# Shaping a nanobody against an Algoriphagus receiver domain

The starting design was a 118-residue nanobody, modelled against a response regulator receiver domain-containing protein from Algoriphagus. All structures and binding outcomes here were computed predictions, not experimental measurements.

Target sequence: MKIKLLIIDDDKVSLLIAEKFLIVSGIKKIVQEILIFNKPIDALKLLFAAEDNDEMCQLWILLDINMPKISGWDFLNRVESVDLKKDVKVIMLTSSISEEDKNRAASYNSVYGYISKPLDMDKCNEIKQIILNSENGI

Starting nanobody, numbered sequentially rather than by an antibody scheme: QVQLVESGGGLVQAGGSLRLSCAASGSVSNILLMGWYRQAPGKQRDFLAVIDDDGDPFYADSVKGRFTISRDNAKNTAYLQMNSLKVEDTAVYYCAAQLLDDPSAGYWGQGTQVTVSS

Computed backbone of the complex, before any changes:
């Protein structure tokens, strides 16, 4: 199974740092592609495209909450309200440490984890473990 | 509340061209996405193209290079220019839209028939 990892954050520096830490962590041993989006709308357009020849592709998204125009919550609501042809799984990657945000994220069926910024190697290993456990436990 | 009305469908010979229009009316504010889908009898609905409010498009691989989506935000209208049409393009073509402040299932038009004859 091919796994694509999308990173969505309106802060371009945060995107580059997250990508760098994830690559150094060896995440490419379990994901085939890392895509970064500084505008959530571009990721939504990708998700809504029907790519039947990619039916064996699993999408994992690292998703920030606080983004202008389309927040991480707005993104999650669209993901869960639209009949997507692809299976999409989300890990929140955000500066928010509030229990309210953690509880809200847990109420979404597509959310599999909640990781606070900044990333470090332990958090990258946690992300890899969430992905591996979900792919084995399906 | 938003209503979408497609126009420009019809009969065309293979190799020909058509331009579809989708006019949005009603409480049209902040239309985030406008897109085009099609459905042939007995088949599932296929995505064709979508365009955001900055005018940045995204296309299905099956139509890339032949179809061009555009939009006029002042008229709340999206267009689909279809070139080099094939018999396989015969379908009902649907316009869809999503608003910025309403992320649920979105809005759909009633569809317009495109028939490509050989």
């Amino acid at each position: 199974m091919k796994i694509k990892l999308l990173i969505i954050d309106d802060d371009k520096v945060s995107l580059l740092i997250a990508e760098k830490f994830l690559i150094v962590s060896g995440i490419k041993k379990i994901v085939q592609e890392i895509l970064i989006f500084n505008k959530p709308i571009d990721a939504l357009k990708l998700l809504f495209a029907a790519e039947d020849n990619d039916e064996m592709c699993q999408l994992w998204i690292l998703l920030d909450i606080n983004m202008p125009k389309i927040s991480g919550w707005d993104f999650l609501n669209r993901v869960e309200s639209v009949d997507l042809k692809k299976d999409v799984k989300v890990i929140m990657l955000t500066s928010s440490i509030s229990e309210e945000d953690k509880n809200r994220a847990a109420s979404y069926n597509s959310v599999y984890g909640y990781i606070s910024k900044p990333l470090d190697m332990d958090k990258c290993n946690e992300i890899k473990q969430i992905i591996l456990n979900s792919e084995n436990g399906i | 509340q938003v209503q979408l009305v497609e126009s420009g469908g019809g009969l065309v010979q293979a190799g020909g061209s058509l331009r579809l229009s989708c006019a949005a009316s009603g409480s049209v504010s902040n239309i985030l996405l406008m897109g085009w889908y099609r459905q042939a009898p007995g088949k599932q609905r296929d995505f064709l193209a979508v365009i955001d409010d900055d005018g940045d498009p995204f296309y299905a691989d099956s139509v890339k290079g032949r179809f061009t989506i555009s939009r006029d935000n002042a008229k709340n209208t999206a267009y689909l220019q279809m070139n080099s049409l094939k018999v396989e393009d015969t379908a009902v073509y649907y316009c869809a839209a999503q608003l910025l402040d309403d992320p649920s299932a979105g809005y759909w038009g009633q569809g317009t028939q495109v028939t490509v004859s050989s």

The nanobody sat across helices and neighboring loops of the target. In CDR1, its L32 and L33 covered target I41, K45, F48 and I70. In CDR2, its D52, D53 and D56 formed salt bridges with target K45, K69 and K39, respectively, while CDR3 lay along target N77, R78 and S81. Each round applied several changes to the current lead, beginning with this design.

## The loops facing the target's positive charges

Round 1 combined D52H, L100E and A105Q. Binder D52 had rested on target I41 while pairing with K45, L100 had a backbone hydrogen bond to target R78, and A105 had no stable partner. The calculation strongly disfavored the variant and found no reliable placement for it. Losing the salt bridge was a plausible cause, though the changes were not tested separately.

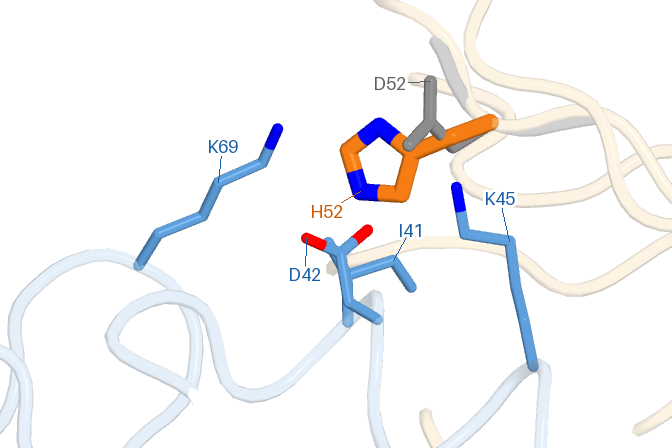
D52H overlaid on the starting pose near target I41, D42, K45 and K69, with the old side chain gray, the new one orange and target residues blue. These views use one predicted model apiece and draw its polar contacts as dashes; the discussion ignores those that don't recur across predictions.

Round 2 tried D54E and Q98E. Binder D54 had no lasting contact, while Q98 lay against target F48 and hydrogen-bonded to R78. The model rated binding about as likely as before, so the starting design stayed. E54 paired with target K69, and E98 with R78 while keeping F48. Exposed salt bridges may gain little, because the charges are already well served by water.

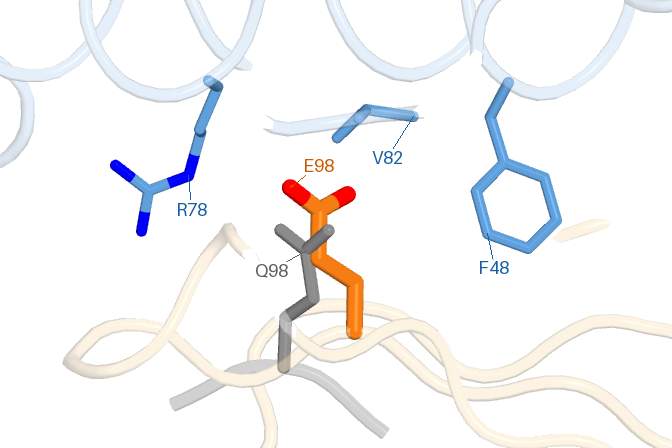
Q98E beside target F48, R78 and V82.

Round 3 brought L33D and P103I. Binder L33 had nestled among target I41, K45 and F48, and P103 had met target N77, R78 and S81. By the model, this version was far less likely to bind. No dependable pose emerged. Burying a charge in a greasy patch is usually costly, and removing proline may also have loosened CDR3.

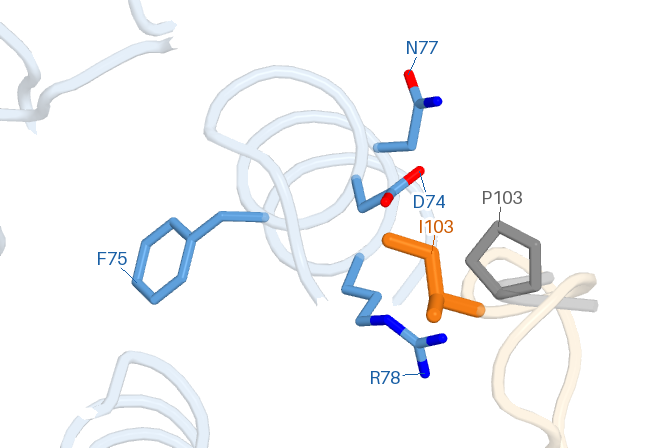
P103I overlaid on the starting pose near target D74, F75, N77 and R78.

In round 4, the changes were L32P, L33I, Q98N and P103E. The two leucines had covered the patch around target I41, while Q98 and P103 both touched target R78. The set was heavily disfavored by the calculation, leaving its position uncertain. Even mild swaps alter shape or reach, but no single change could be blamed.

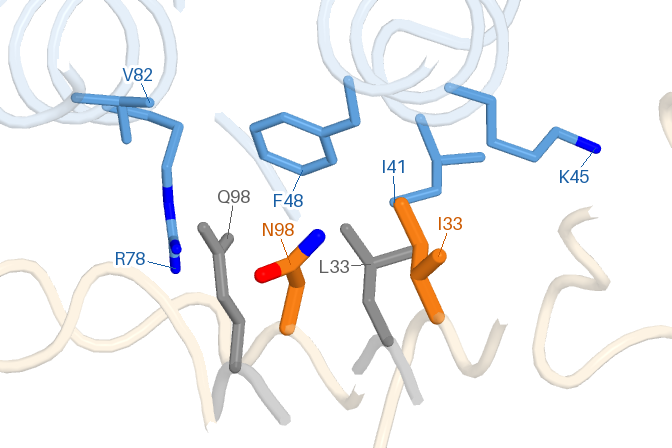
L33I and Q98N with target I41, K45, F48, R78 and V82.

## Around target K45 and F48

Round 5 paired F58L with S104N. Binder F58 had leaned on target K45 and A49, and S104 only grazed target S81. The calculation favored the pair, and it became the current lead. L58 kept the K45 contact, and N104 still skimmed S81. Elsewhere, binder L33 reached target L44 and binder F47 reached target F48, although P103 left target R78. The smaller leucine may have let the nanobody settle closer to the helix.

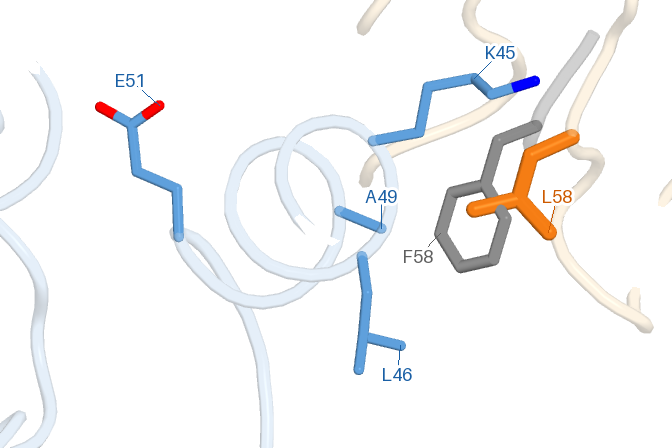
F58L beside target K45, L46, A49 and E51.

Round 6 introduced D54F, L58D, L99R and L100M. In the current lead, D54 brushed target K69, L58 rested on target K45, L99 had a backbone hydrogen bond to target R78, and L100 lay against target D74. Binding became much less likely in the model, which offered no trustworthy arrangement. Aspartate may have been a poor substitute for leucine against the lysine's hydrocarbon stem.

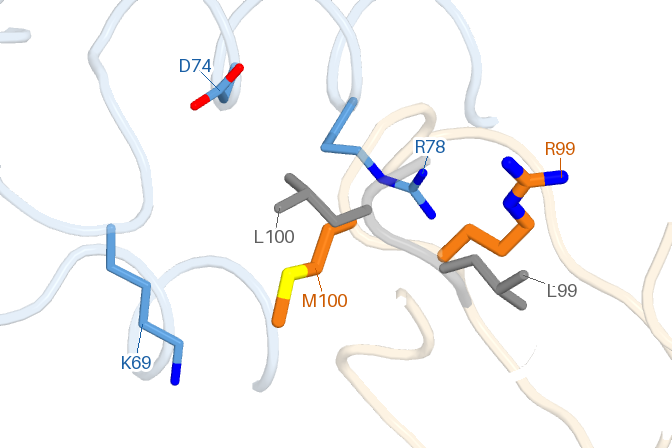
L100M and L99R overlaid on the earlier pose near target K69, D74 and R78.

Round 7 made V50F and D102Q. Binder V50 had sat against target K45 and F48, with D102 just within reach of target R78. This pair was disfavored by the calculation. F50 added target A49 and Q102 had no steady partner, but binder Y37 and F47 lost target F48, and L33 lost target L44. Despite gains elsewhere, the larger ring may have wedged the central surfaces apart.

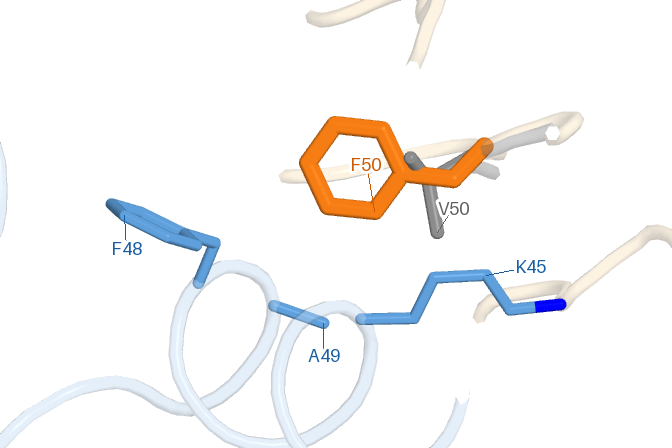
V50F beside target K45, F48 and A49.

Round 8 combined L32F, G35H, A96V and L100V. Binder L32 had touched target I41 and I70, and L100 target D74. A96 lay against target F48, which G35 grazed. The model judged the result far less likely to bind and could not place it with confidence. Enlarging both binder positions 35 and 96 may have crowded the space for that target ring.

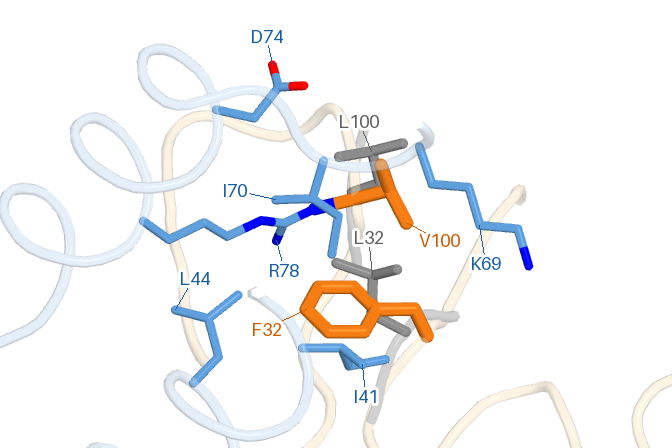
L32F and L100V with target I41, L44, K69, I70, D74 and R78.

Round 9 tried L32I, G35A, D52E and L58V. Binder L32 had covered target I41 and I70, G35 bordered target F48, and D52 and L58 both met target K45. The calculation strongly disfavored the combination. The nanobody moved to another site, where E52 paired with target K20, V58 met target L16 and K20, and I32 and A35 skimmed target V24 and F21. Several small shifts in shape may together have spoiled the original fit.

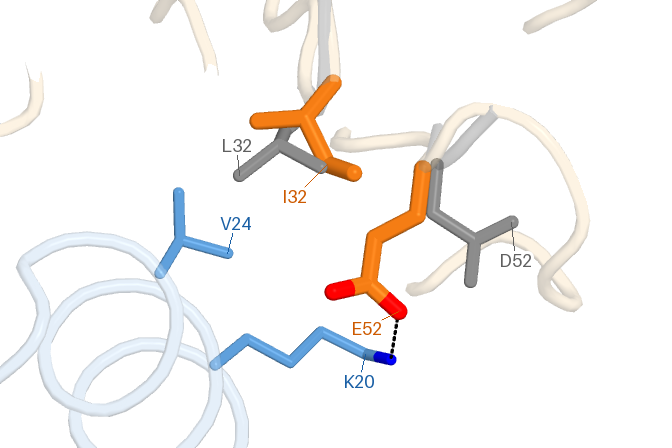
D52E and L32I near target K20 and V24, with the earlier binder overlaid on the variant's pose.

Round 10 consisted of L33P, D52S and D102T. Binder L33 had contacted target I41, L44, K45 and F48, D52 had its salt bridge to target K45, and D102 lightly touched target R78. This design was far less likely to bind, by the model, and its pose was unresolved. Removing a central leucine together with a charge pair probably cost too much. The round 5 design remained the current lead.

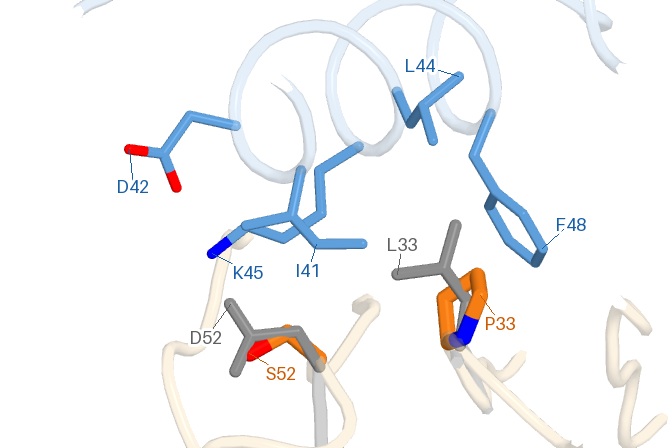
L33P and D52S overlaid on the earlier pose near target I41, D42, L44, K45 and F48.

## CDR3 and the stretch from target D74 to D83

Round 11 brought Q98E, D101N and G106Q. Binder Q98 had rested on target F48, while the other two lacked stable contacts. The model found the variant more likely to bind, and all three changes were carried forward. E98 kept F48 and formed a salt bridge with target R78, N101 hydrogen-bonded to target D74 and N77, and Q106 made a backbone hydrogen bond with target D83. Binder L99 lost its bond to R78. Since Q98E had appeared in the neutral round 2, the benefit may have depended on its companions, perhaps through removing a negative charge near target D74.

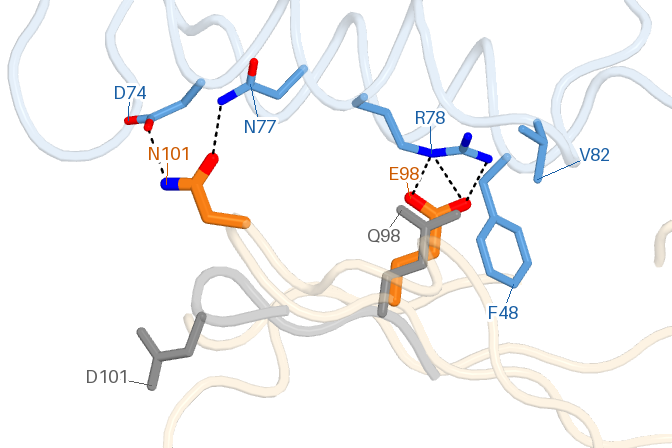
Q98E and D101N with target F48, D74, N77, R78 and V82.

Round 12 made N30G, D54E, L99R and A105P. Binder N30 and L99 had no steady partners, D54 grazed target K69, and A105 lay on target R78. The calculation favored this set, making it the current lead. P105 spread across target R78, S81 and D83, and E54 paired with target K69. G30 and R99 made no lasting contact, and E98 kept its salt bridge but lost its packing against target R78. Proline may have stiffened the loop in a useful shape.

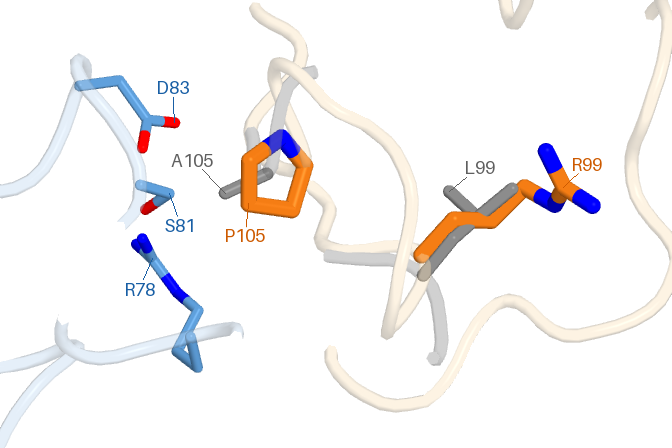
A105P and L99R with target R78, S81 and D83.

Round 13 tried E54D, N101D, D102E and P105A. Binder E54 had paired with target K69, N101 now only brushed target D74 and N77, D102 had no partner, and P105 covered target R78, S81 and D83. Binding was less likely by the model, so the changes were dropped. D54 kept the salt bridge, D101 and E102 had no stable contacts, and A105 merely skimmed target S81 and D83. That fit a useful role for proline without isolating it.

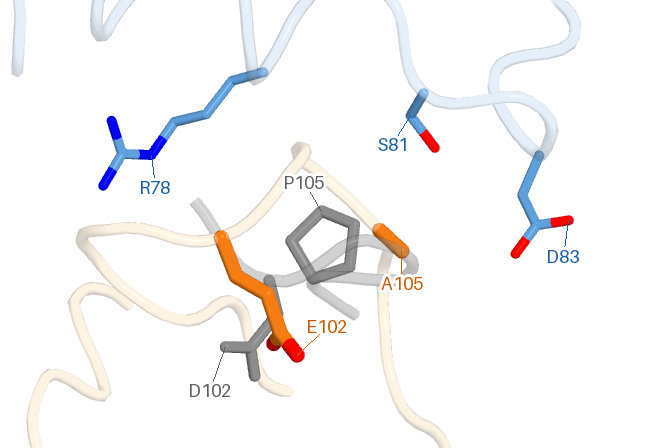
P105A and D102E with target R78, S81 and D83.

## The patch at target I41 and I70

Round 14 combined L32F, L100E and N101H. Binder L32 had touched target I41 and I70, L100 lay on target I70 and D74, and N101 grazed target D74 and N77. The variant was strongly disfavored by the calculation, with no convincing pose. Glutamate near target D74 could have been repelled, consistent with round 1, though L100E had company both times.

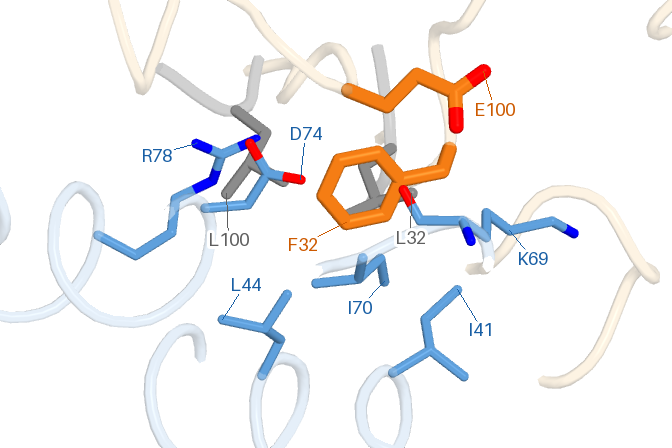
L32F and L100E with target I41, L44, K69, I70, D74 and R78.

Round 15 introduced L32F, L58W and P105G. Binder L32 had covered target I41 and I70, L58 target K45, and P105 target R78, S81 and D83. The model rated this version less likely to bind. F32 added target L44 and W58 added target L46 and A49, but G105 scarcely reached proline's former partners. A looser CDR3 may have outweighed the added contacts, or the large rings may have fitted poorly.

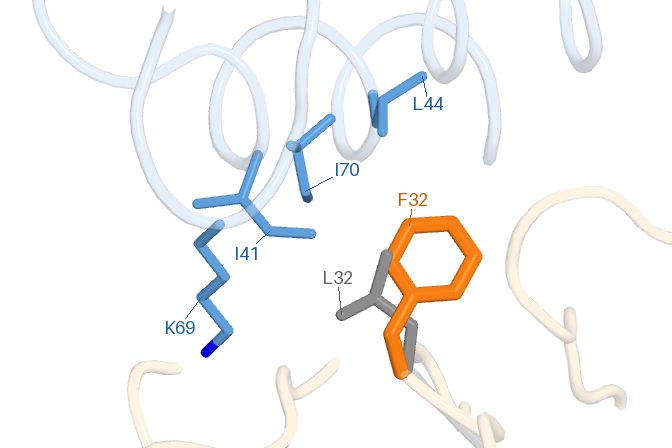
L32F beside target I41, L44, K69 and I70.

## The whole interface

The best design came from round 12, and the calculation strongly favored it over the start. It carried N30G, D54E, F58L, Q98E, L99R, D101N, S104N, A105P and G106Q.

Final sequence: QVQLVESGGGLVQAGGSLRLSCAASGSVSGILLMGWYRQAPGKQRDFLAVIDDEGDPLYADSVKGRFTISRDNAKNTAYLQMNSLKVEDTAVYYCAAERLNDPNPQYWGQGTQVTVSS

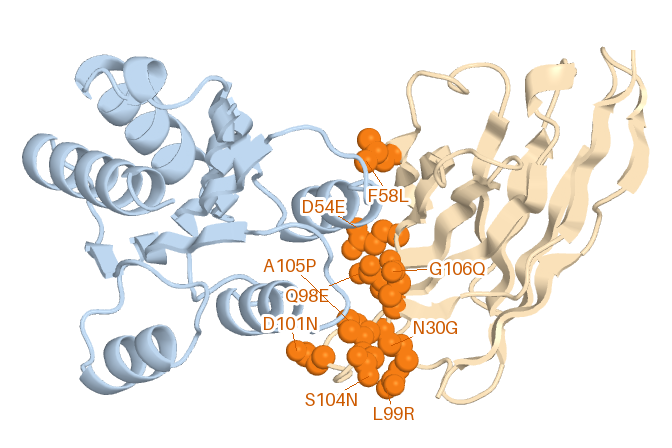
The final complex, with the target pale blue, the binder pale orange and side chains that differ from the start as orange spheres.

The predictions favored a close hydrophobic fit around target I41, L44, F48 and the stem of K45. On the binder, that meant leucines at 32, 33 and 58, compact V50 and A96, and the framework aromatics Y37 and F47. Around this center they favored acidic binder residues facing the target's positive charges: D52 for K45, D53 and E54 for K69, and E98 for R78. In CDR3, the preferred design kept a nonpolar L100 and a neutral N101 near target D74, with P105 and Q106 reaching toward target D83.

Designs were disfavored when they put acids at binder positions 33, 58 or 100, proline at 32 or 33, or extra bulk around target F48, as were all those that replaced binder L32 or D52. Because changes always came in groups, these preferences remain inferences, but they point to preserving the snug center and refining the loop contacts at its rim.